# Reshaping a minibinder for a hotdog fold thioesterase

The target is a hotdog fold thioesterase from the Terrabacteria group.

Target sequence: MDKPLPDDLASELVYENTIHESLGIRAIEVTADRVVLEMDVTPTVHQPMGLLHGGASAVIAESAASMGSFMNCVPGVEFAVGVDLNITHLRGKRSGMVTATARPIRKGRTVHVWNIDIVGEDGKQVAVARCTLAVRKTAEPAS

Starting binder sequence: SEVRKKIKEAADEIIKILEKDIEKYKDDEEFAEQLETLKLVLEILKELEDPQEIVMDMIWLVYVLRQAGYDKEADEIAELWREYKAAN

Modelled complex:
């Protein structure tokens, strides 16, 4: 069961009028069990010393987990809200590209937990993250 | 709008298809999980009216319909999504 969204639909989840557009995050694969996002490492995402900002890594990590959780939630019935992100920065990056891959650790009825690996184009680890999302119900219409 | 009318017409046709399949398999334990998913798809299809949510609802529908084996119906929704985005 892993027919990813067509690229143009997946791009809607990451790009228009959001921080994802500002940072240049693009969707490569979006499924209920795997999300792959990419981001070029340019001055836009640098910290003052010219390395990839740890906060930019945190953004792409949480986005990957959130998109995966969205694919597991019924619109109008439930939604997922990030409640915890733990990220460990393993290697500095000045240029090139990073790829974030989110895979579920747990998809429960009320809690989703995702692992996110961030690697450079050379395959070396840049960061590893765990993201916990709470699954909430949307408000019921008043009758 | 013309695109919203097309979306409504497509949703109505897909609802009929899903209602038929849900009735056909309603007592089949092997399809219980898929039937629950299809019932949720019906709920979304019946309420495709909110302009702020219709774009994201259609994306979810495309994904879920494809996983459930309704590729033709998912492709139709995806094309209507593209028309909607082009008009807005």
């Amino acid at each position: 069961m892993d027919k990813p969204l067509p690229d143009d639909l997946a791009s809607e989840l990451v790009y228009e009028n959001t921080i994802h557009e500002s940072l240049g995050i693009r969707a490569i694969e979006v499924t209920a069990d795997r999300v792959v996002l990419e981001m070029d490492v340019t001055p836009t995402v640098h910290q003052p010393m010219g390395l990839l900002h740890g906060g930019a890594s945190a953004v792409i990590a949480e986005s990957a987990a959130s998109m995966g959780s969205f694919m597991n939630c019924v619109p109008g019935v439930e939604f997922a809200v990030g409640v915890d992100l733990n990220i460990t920065h393993l290697r500095g990056k000045r240029s090139g590209m990073v790829t974030a891959t989110a895979r579920p650790i747990r998809k429960g009825r009320t809690v989703h937990v995702w692992n996110i690996d961030i690697v450079g184009e050379d395959g070396k680890q840049v960061a590893v993250a765990r993201c916990t999302l709470a699954v909430r119900k949307t408000a019921e219409p008043a009758s | 709008s013309e695109v919203r009318k097309k979306i409504k017409e497509a949703a109505d046709e897909i609802i009929k298809i899903l209602e038929k399949d849900i009735e056909k398999y309603k007592d089949d334990e092997e399809f219980a999980e898929q039937l629950e998913t299809l019932k949720l798809v019906l709920e979304i299809l019946k309420e495709l009216e909110d302009p702020q949510e219709i774009v994201m609802d259609m994306i979810w529908l495309v994904y879920v319909l494809r996983q459930a084996g309704y590729d033709k119906e998912a492709d139709e929704i995806a094309e209507l999504w593209r028309e909607y985005k082009a008009a807005n």

Every structure and binding effect described here is predicted by computation rather than measured.

## 1. E79S

Binder E79, in helix 4, makes no lasting contact with the target. Does E79S send binding up, down or leave it flat?

Prediction: Down, sharply, so the starting sequence remains the working design. The candidate cannot be placed reliably on the target, a result the contacts do not explain.

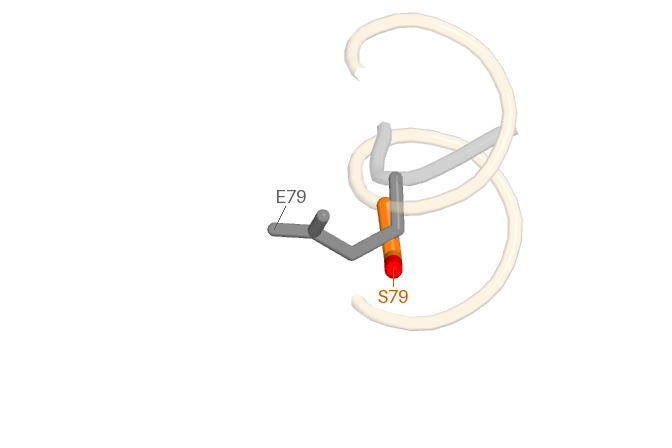
E79S overlaid on the starting pose, with the old side chain gray and the new one orange; target residues, otherwise blue, are too distant to appear. Dashes in these pictures mark polar contacts in a single prediction; the text goes by what most predictions agree on, which may be fewer bonds.

## 2. Y63M/R82M/K85T

In binder helix 3, Y63 rests against target L5, T31, A32 and M71 and hydrogen-bonds to the A32 backbone. In helix 4, R82 and K85 form salt bridges with target D8 and E12, respectively. Would these changes make the binder better?

Prediction: Probably not; it looks worse and is set aside. No reliable bound arrangement emerges. Losing the aromatic ring, the charge pairs or both could be responsible.

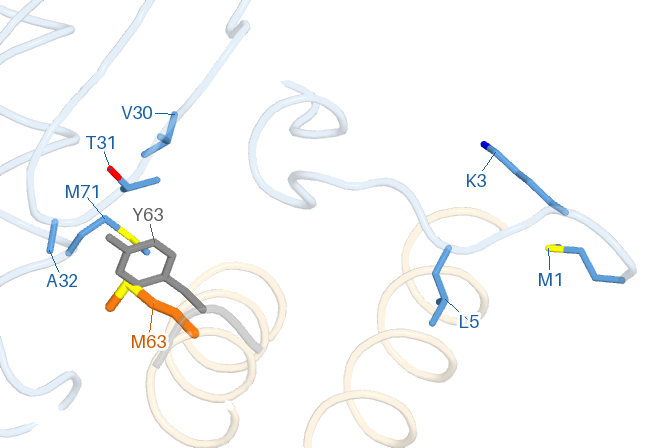
Y63M with target M1, K3, L5, V30, T31, A32 and M71.

## 3. R66A

Binder R66, in helix 3, lies against target K3 and hydrogen-bonds to it through its own backbone. How would R66A change the interaction?

Prediction: It would strengthen it greatly, and this becomes the working design. Alanine keeps the backbone bond, while binder T37, I44 and D57 gain contacts with target V74, G76 and P75, respectively. Removing a positive charge beside a lysine probably relieves repulsion.

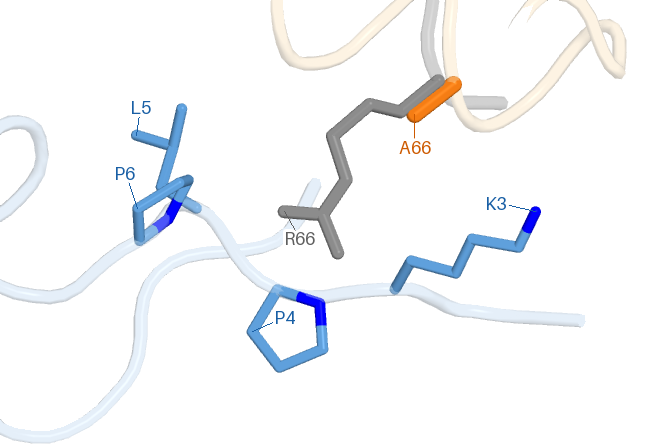
R66A with target K3, P4, L5 and P6.

## 4. Q52H/Q67A/D71Y

In binder helix 3, Q52 touches target Y15, while Q67 touches target K3 and hydrogen-bonds to its backbone. D71, in helix 4, forms a salt bridge with that lysine. How do these changes affect the bound state?

Prediction: It is essentially unaltered, and the changes are dropped. H52 still meets target Y15, A67 touches target D2, and Y71 loses contact. Binder M56 and Y63 also reach target Y15 and D2, respectively, perhaps offsetting the lost polar bonds.

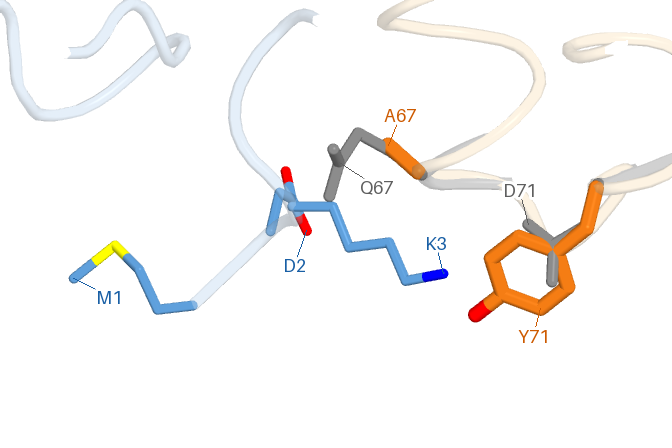
Q67A/D71Y with target M1, D2 and K3.

## 5. D27G/D57H/W81F

Binder D27 sits in a loop, clear of the target. D57 in helix 3 touches target P75, and W81 in helix 4 covers target D8, L9 and E12. Is binding up, down or flat?

Prediction: Up, and all three changes join the working design. G27 makes no contact, H57 keeps target P75, F81 keeps target L9 and E12, and binder V62 gains target P6. Histidine may suit the nonpolar proline better than aspartate does, but no change is isolated.

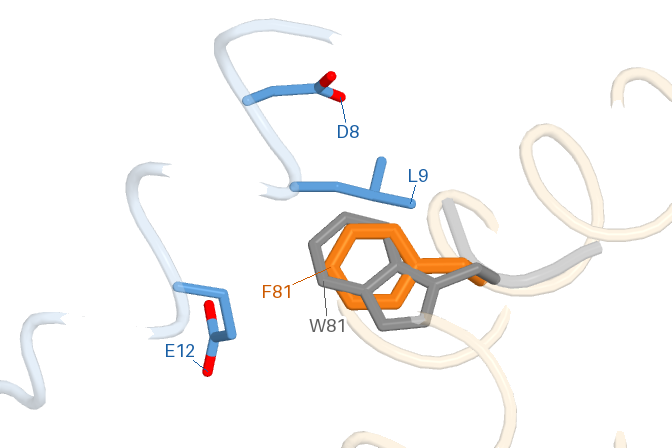
W81F with target D8, L9 and E12.

## 6. E36K/E79S

Neither binder E36, in helix 2, nor E79, in helix 4, engages the target. Would this pair improve the binder?

Prediction: Probably not; it looks unchanged and is not kept. Both new residues stay off the interface, although binder Q52 gains a hydrogen bond to target Y15. The earlier penalty for E79S seems to depend on the surrounding sequence.

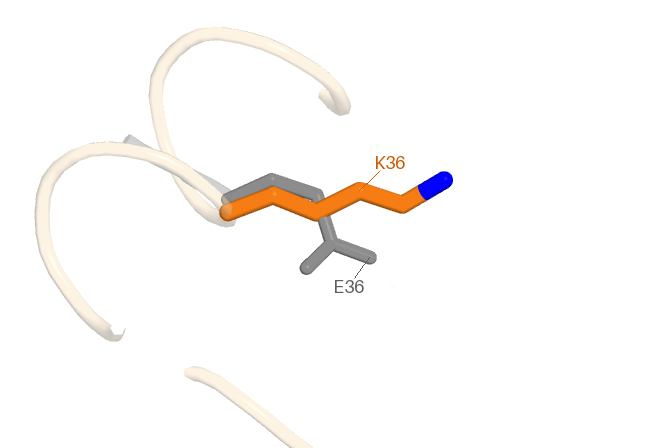
E36K, with no target residue near enough to draw.

## 7. R4M

Binder R4, in helix 1, has no regular partner on the target. What would R4M do to the interaction?

Prediction: It would weaken it greatly, so R4 stays. Methionine makes no contact either, but binder T37 and V41 lose target V74 and P75, and binder I44 shifts from target G76 to V74. An indirect effect on the position of helix 2 is possible.

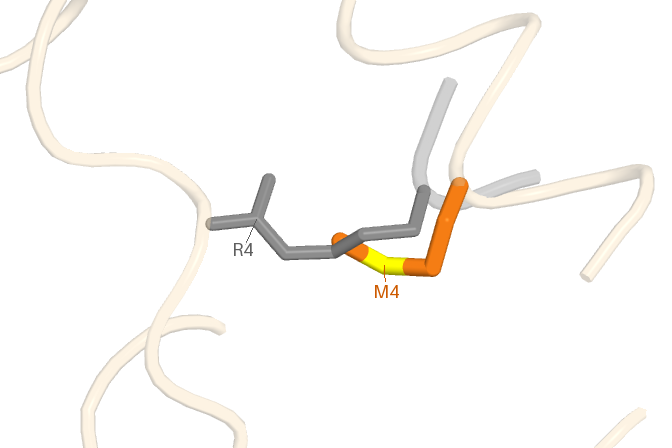
R4M, with no target residue in range.

## 8. I44K/V64H

Binder I44, in helix 2, touches target G76, while V64, in helix 3, has no consistent contact. What is the impact of I44K/V64H on the bound state?

Prediction: It is stabilised, and both changes are carried forward. K44 spans target G76 and V77, and H64 hydrogen-bonds to the backbone of target M71, though binder Q67 stops resting against target K3. Polar side chains may suit this region's accessible backbone; either change could supply the gain.

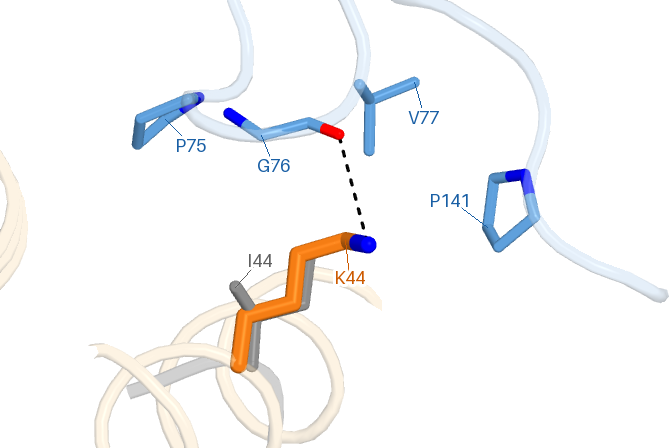
I44K with target P75, G76, V77 and P141.

## 9. L40S/A66V/F81L

Binder L40 in helix 2 grazes target V77, A66 in helix 3 grazes target K3, and F81 in helix 4 meets target L9 and E12. Does binding go up, go down or stay flat?

Prediction: Flat, so the working design stands. S40 loses contact, V66 leans on target K3, and L81 keeps only target L9. Binder K44, V55 and I59 also shed contacts, suggesting some slack in the packing.

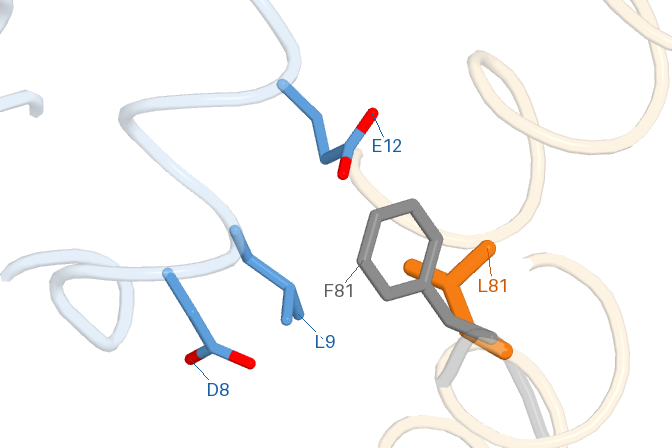
F81L with target D8, L9 and E12.

## 10. V55A/A68I/K85Q

Binder V55 in helix 3 and K85 in helix 4 both touch target E12, the lysine forming a salt bridge. A68, in helix 3, is off the interface. Would this candidate be a better binder?

Prediction: Probably not; it looks about equal and is dropped. A55 and I68 make no contact, while Q85 hydrogen-bonds to target E12. Binder I59 loses target L9 and E12, but new contacts with target K3 and P4 may compensate.

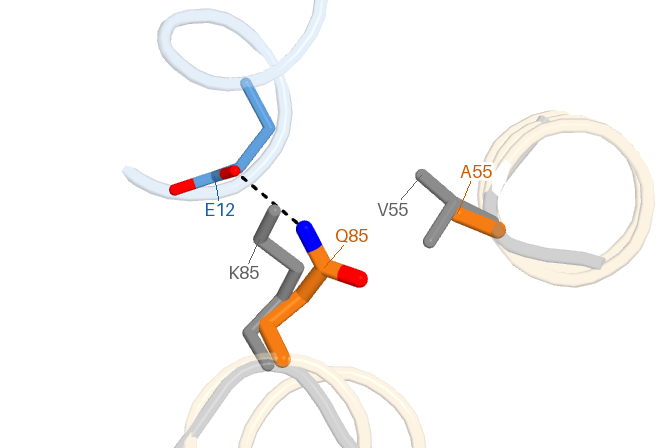
V55A/K85Q with target E12.

## 11. Q67E

Binder Q67, in helix 3, touches target D2 and hydrogen-bonds to the backbone of target M1 and K3. How would Q67E alter the interaction?

Prediction: It likely wouldn't, and Q67 stays. Glutamate gives up those bonds and puts a negative charge near target D2. The target's N-terminus may be flexible enough to accommodate this.

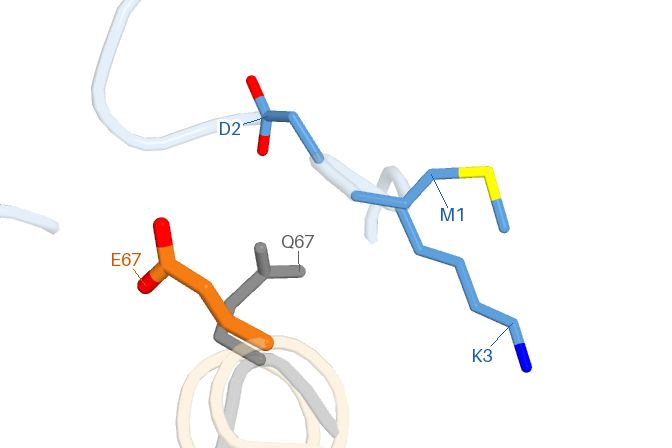
Q67E with target M1, D2 and K3.

## 12. K85R

Binder K85, in helix 4, lies along target E12 and pairs with its charge. How does the bound state respond to K85R?

Prediction: Its stability is about the same, and K85 is retained. Arginine preserves the contact and salt bridge, while binder V55 loses target E12. The two positive side chains appear interchangeable here.

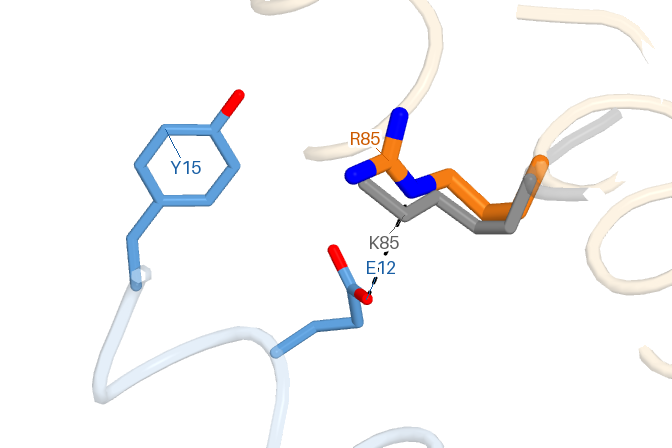
K85R with target E12 and Y15.

## 13. V41I/Y63M/F81N

Binder V41 in helix 2 touches target P75, and F81 in helix 4 meets target L9 and E12. Y63 in helix 3 sits among target K3, L5, T31, A32 and M71, bonding to the A32 backbone. Is binding up, down or flat?

Prediction: Far down, and the candidate is discarded. I41 adds target V74 and N81 hydrogen-bonds to target E12. M63 occupies much the same pocket without the backbone bond, and binder Q67 loses its bond to target K3. Losing tyrosine is a plausible cause, shared with candidate 2, but is not tested alone.

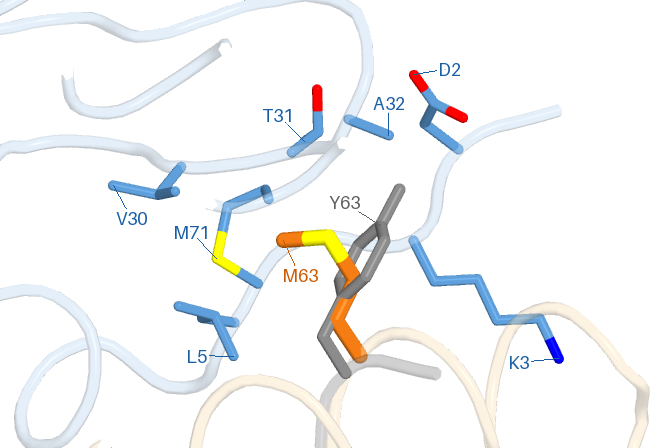
Y63M with target D2, K3, L5, V30, T31, A32 and M71.

## 14. F81D

The ring of binder F81, in helix 4, lies over target L9 and E12. Would F81D make the binder better?

Prediction: Probably not; it looks unchanged, and F81 stays. Aspartate sits near the like charge of target E12, and binder K85 loses its salt bridge. New contacts from binder V62 to target L5 and binder R82 to target L9 may compensate. The ring appears dispensable.

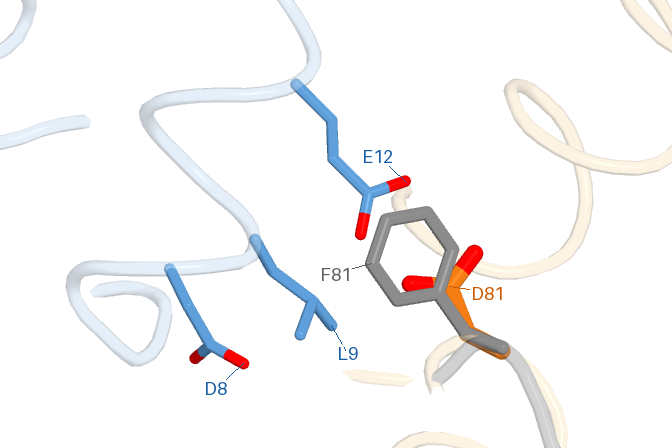
F81D with target D8, L9 and E12.

## 15. K44S

Binder K44, in helix 2, reaches across target G76 and V77. How would K44S affect the interaction?

Prediction: It would likely make little difference, and K44 remains. Serine only brushes target G76, while binder Q67 gains a hydrogen bond to target D2. Candidate 8's gain may therefore owe more to H64, or to removing isoleucine, than to lysine itself.

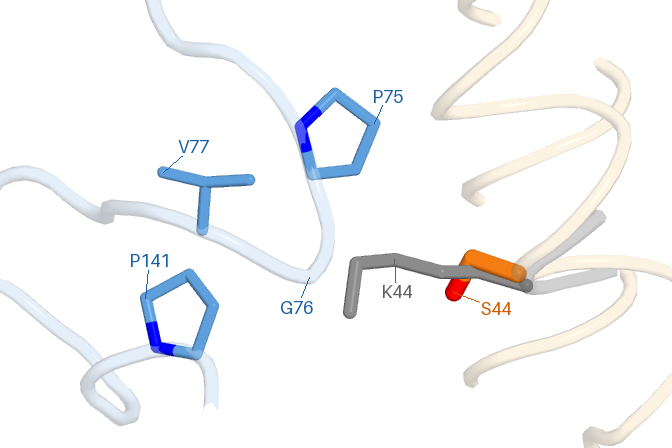
K44S with target P75, G76, V77 and P141.

## 16. E79S

In the working design, binder E79 in helix 4 still lacks a target partner. What does E79S alone do to this bound state?

Prediction: It leaves it essentially unaltered and is not adopted. Serine makes no contact either. This agrees with candidate 6 and suggests that the loss in candidate 1 is particular to the starting sequence.

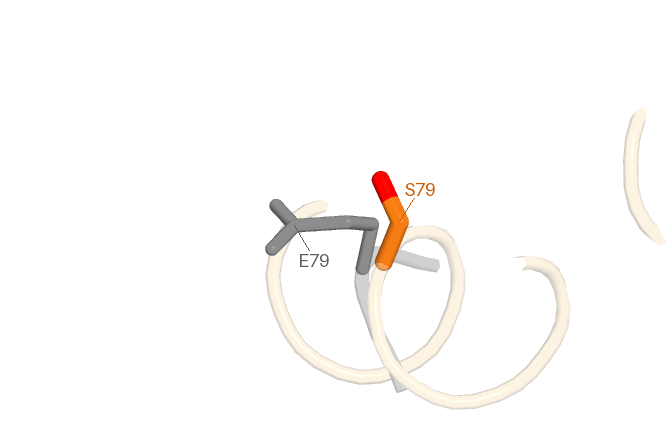
E79S, with no target residue close enough to show.

## 17. V62L/Y63H

In binder helix 3, V62 touches target P6 and L9. Y63 nestles among target K3, L5, T31, A32 and M71 and bonds to the A32 backbone. Up, down or flat: where does binding go?

Prediction: Down by a wide margin, so neither change is kept. L62 shifts to target L5. H63 keeps the backbone bond but loses target K3 and L5, and binder V41, V55 and I59 lose contacts too. The bond may be insufficient without tyrosine's reach, or the larger leucine may disturb the fit.

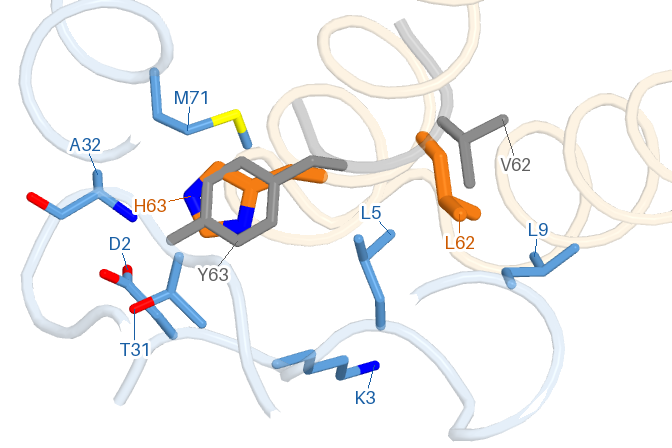
V62L/Y63H with target D2, K3, L5, L9, T31, A32 and M71.

## 18. K44V/M56V/I59Y

Binder K44 in helix 2 meets target G76 and V77. In helix 3, M56 touches target L13 and F70, and I59 touches target L5, L9, E12 and L13. Would these changes improve the binder?

Prediction: Probably not; it looks far worse and is rejected. V44 merely skims target P75, V56 keeps only target F70, and Y59 keeps target L9 and L13. Since position 44 tolerates serine, a poorer hydrophobic fit at 56 or 59 is the likelier cause.

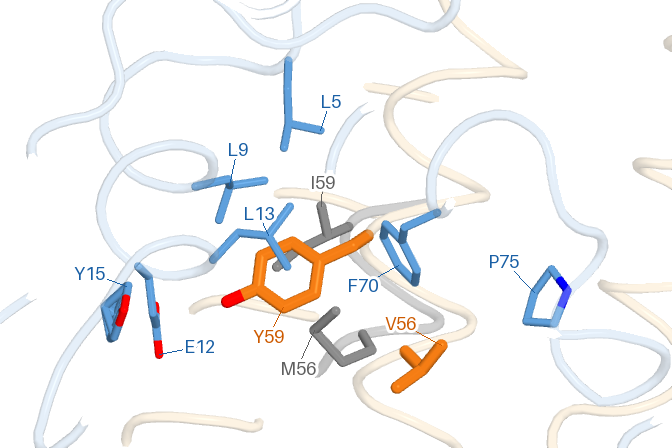
M56V/I59Y with target L5, L9, E12, L13, Y15, F70 and P75.

## 19. W60Q/Q67F

In binder helix 3, W60 lies against target F70, V74 and P75 and hydrogen-bonds to the target C73 backbone. Q67 touches target D2 and bonds to the backbone of target M1 and K3. How would this pair change the interaction?

Prediction: It would weaken it greatly, and the working design stands. Q60 bonds to the backbone of target F70 and C73 but loses V74, while F67 hardly reaches target D2. Binder H64 gains contacts with target C73 and P75. As position 67 tolerates other changes, the added bonds probably fail to replace tryptophan's broad nonpolar face, though F67 may contribute.

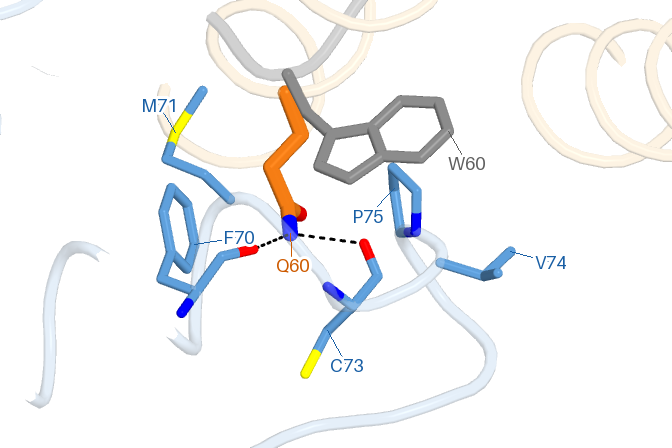
W60Q with target F70, M71, C73, V74 and P75.

## What the predictions favor

The best design is candidate 8, which carries D27G/I44K/D57H/V64H/R66A/W81F and is predicted to bind far better than the start.

Final binder sequence: SEVRKKIKEAADEIIKILEKDIEKYKGDEEFAEQLETLKLVLEKLKELEDPQEIVMHMIWLVYHLAQAGYDKEADEIAELFREYKAAN

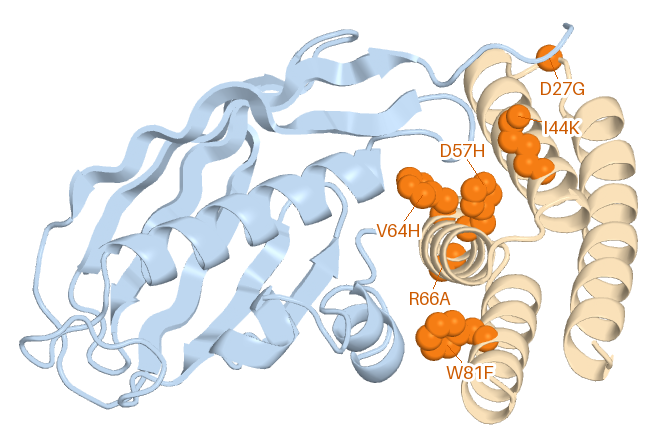
The final complex, with the target pale blue, the binder pale orange and side chains that differ from the start as orange spheres.

The predictions favor an interface carried by binder helix 3. It has two large aromatics that combine packing with backbone hydrogen bonds: W60 against target F70 and the C73–P75 loop, and Y63 among target L5, T31, A32 and M71. Beside them, nonpolar M56, I59 and V62 fit the target's leucine-rich surface. Every candidate that replaces one of these five fares worse, although always with other changes present.

Around this core, the predictions favor a small, uncharged residue at binder position 66, near target K3; R66A is the only gain traced to a single change. H57 beside target P75 and H64 bonded to the target M71 backbone are worth keeping, though each arrives as part of a group. Binder positions 44, 67, 81 and 85 accept varied side chains, and the salt bridges at 71 and 85 appear optional.

The predictions argue against arginine beside target K3, against trading the core aromatics for smaller residues even when a hydrogen bond survives, and against resizing their nonpolar neighbours. They also favor keeping binder R4, which seems to matter without touching the target.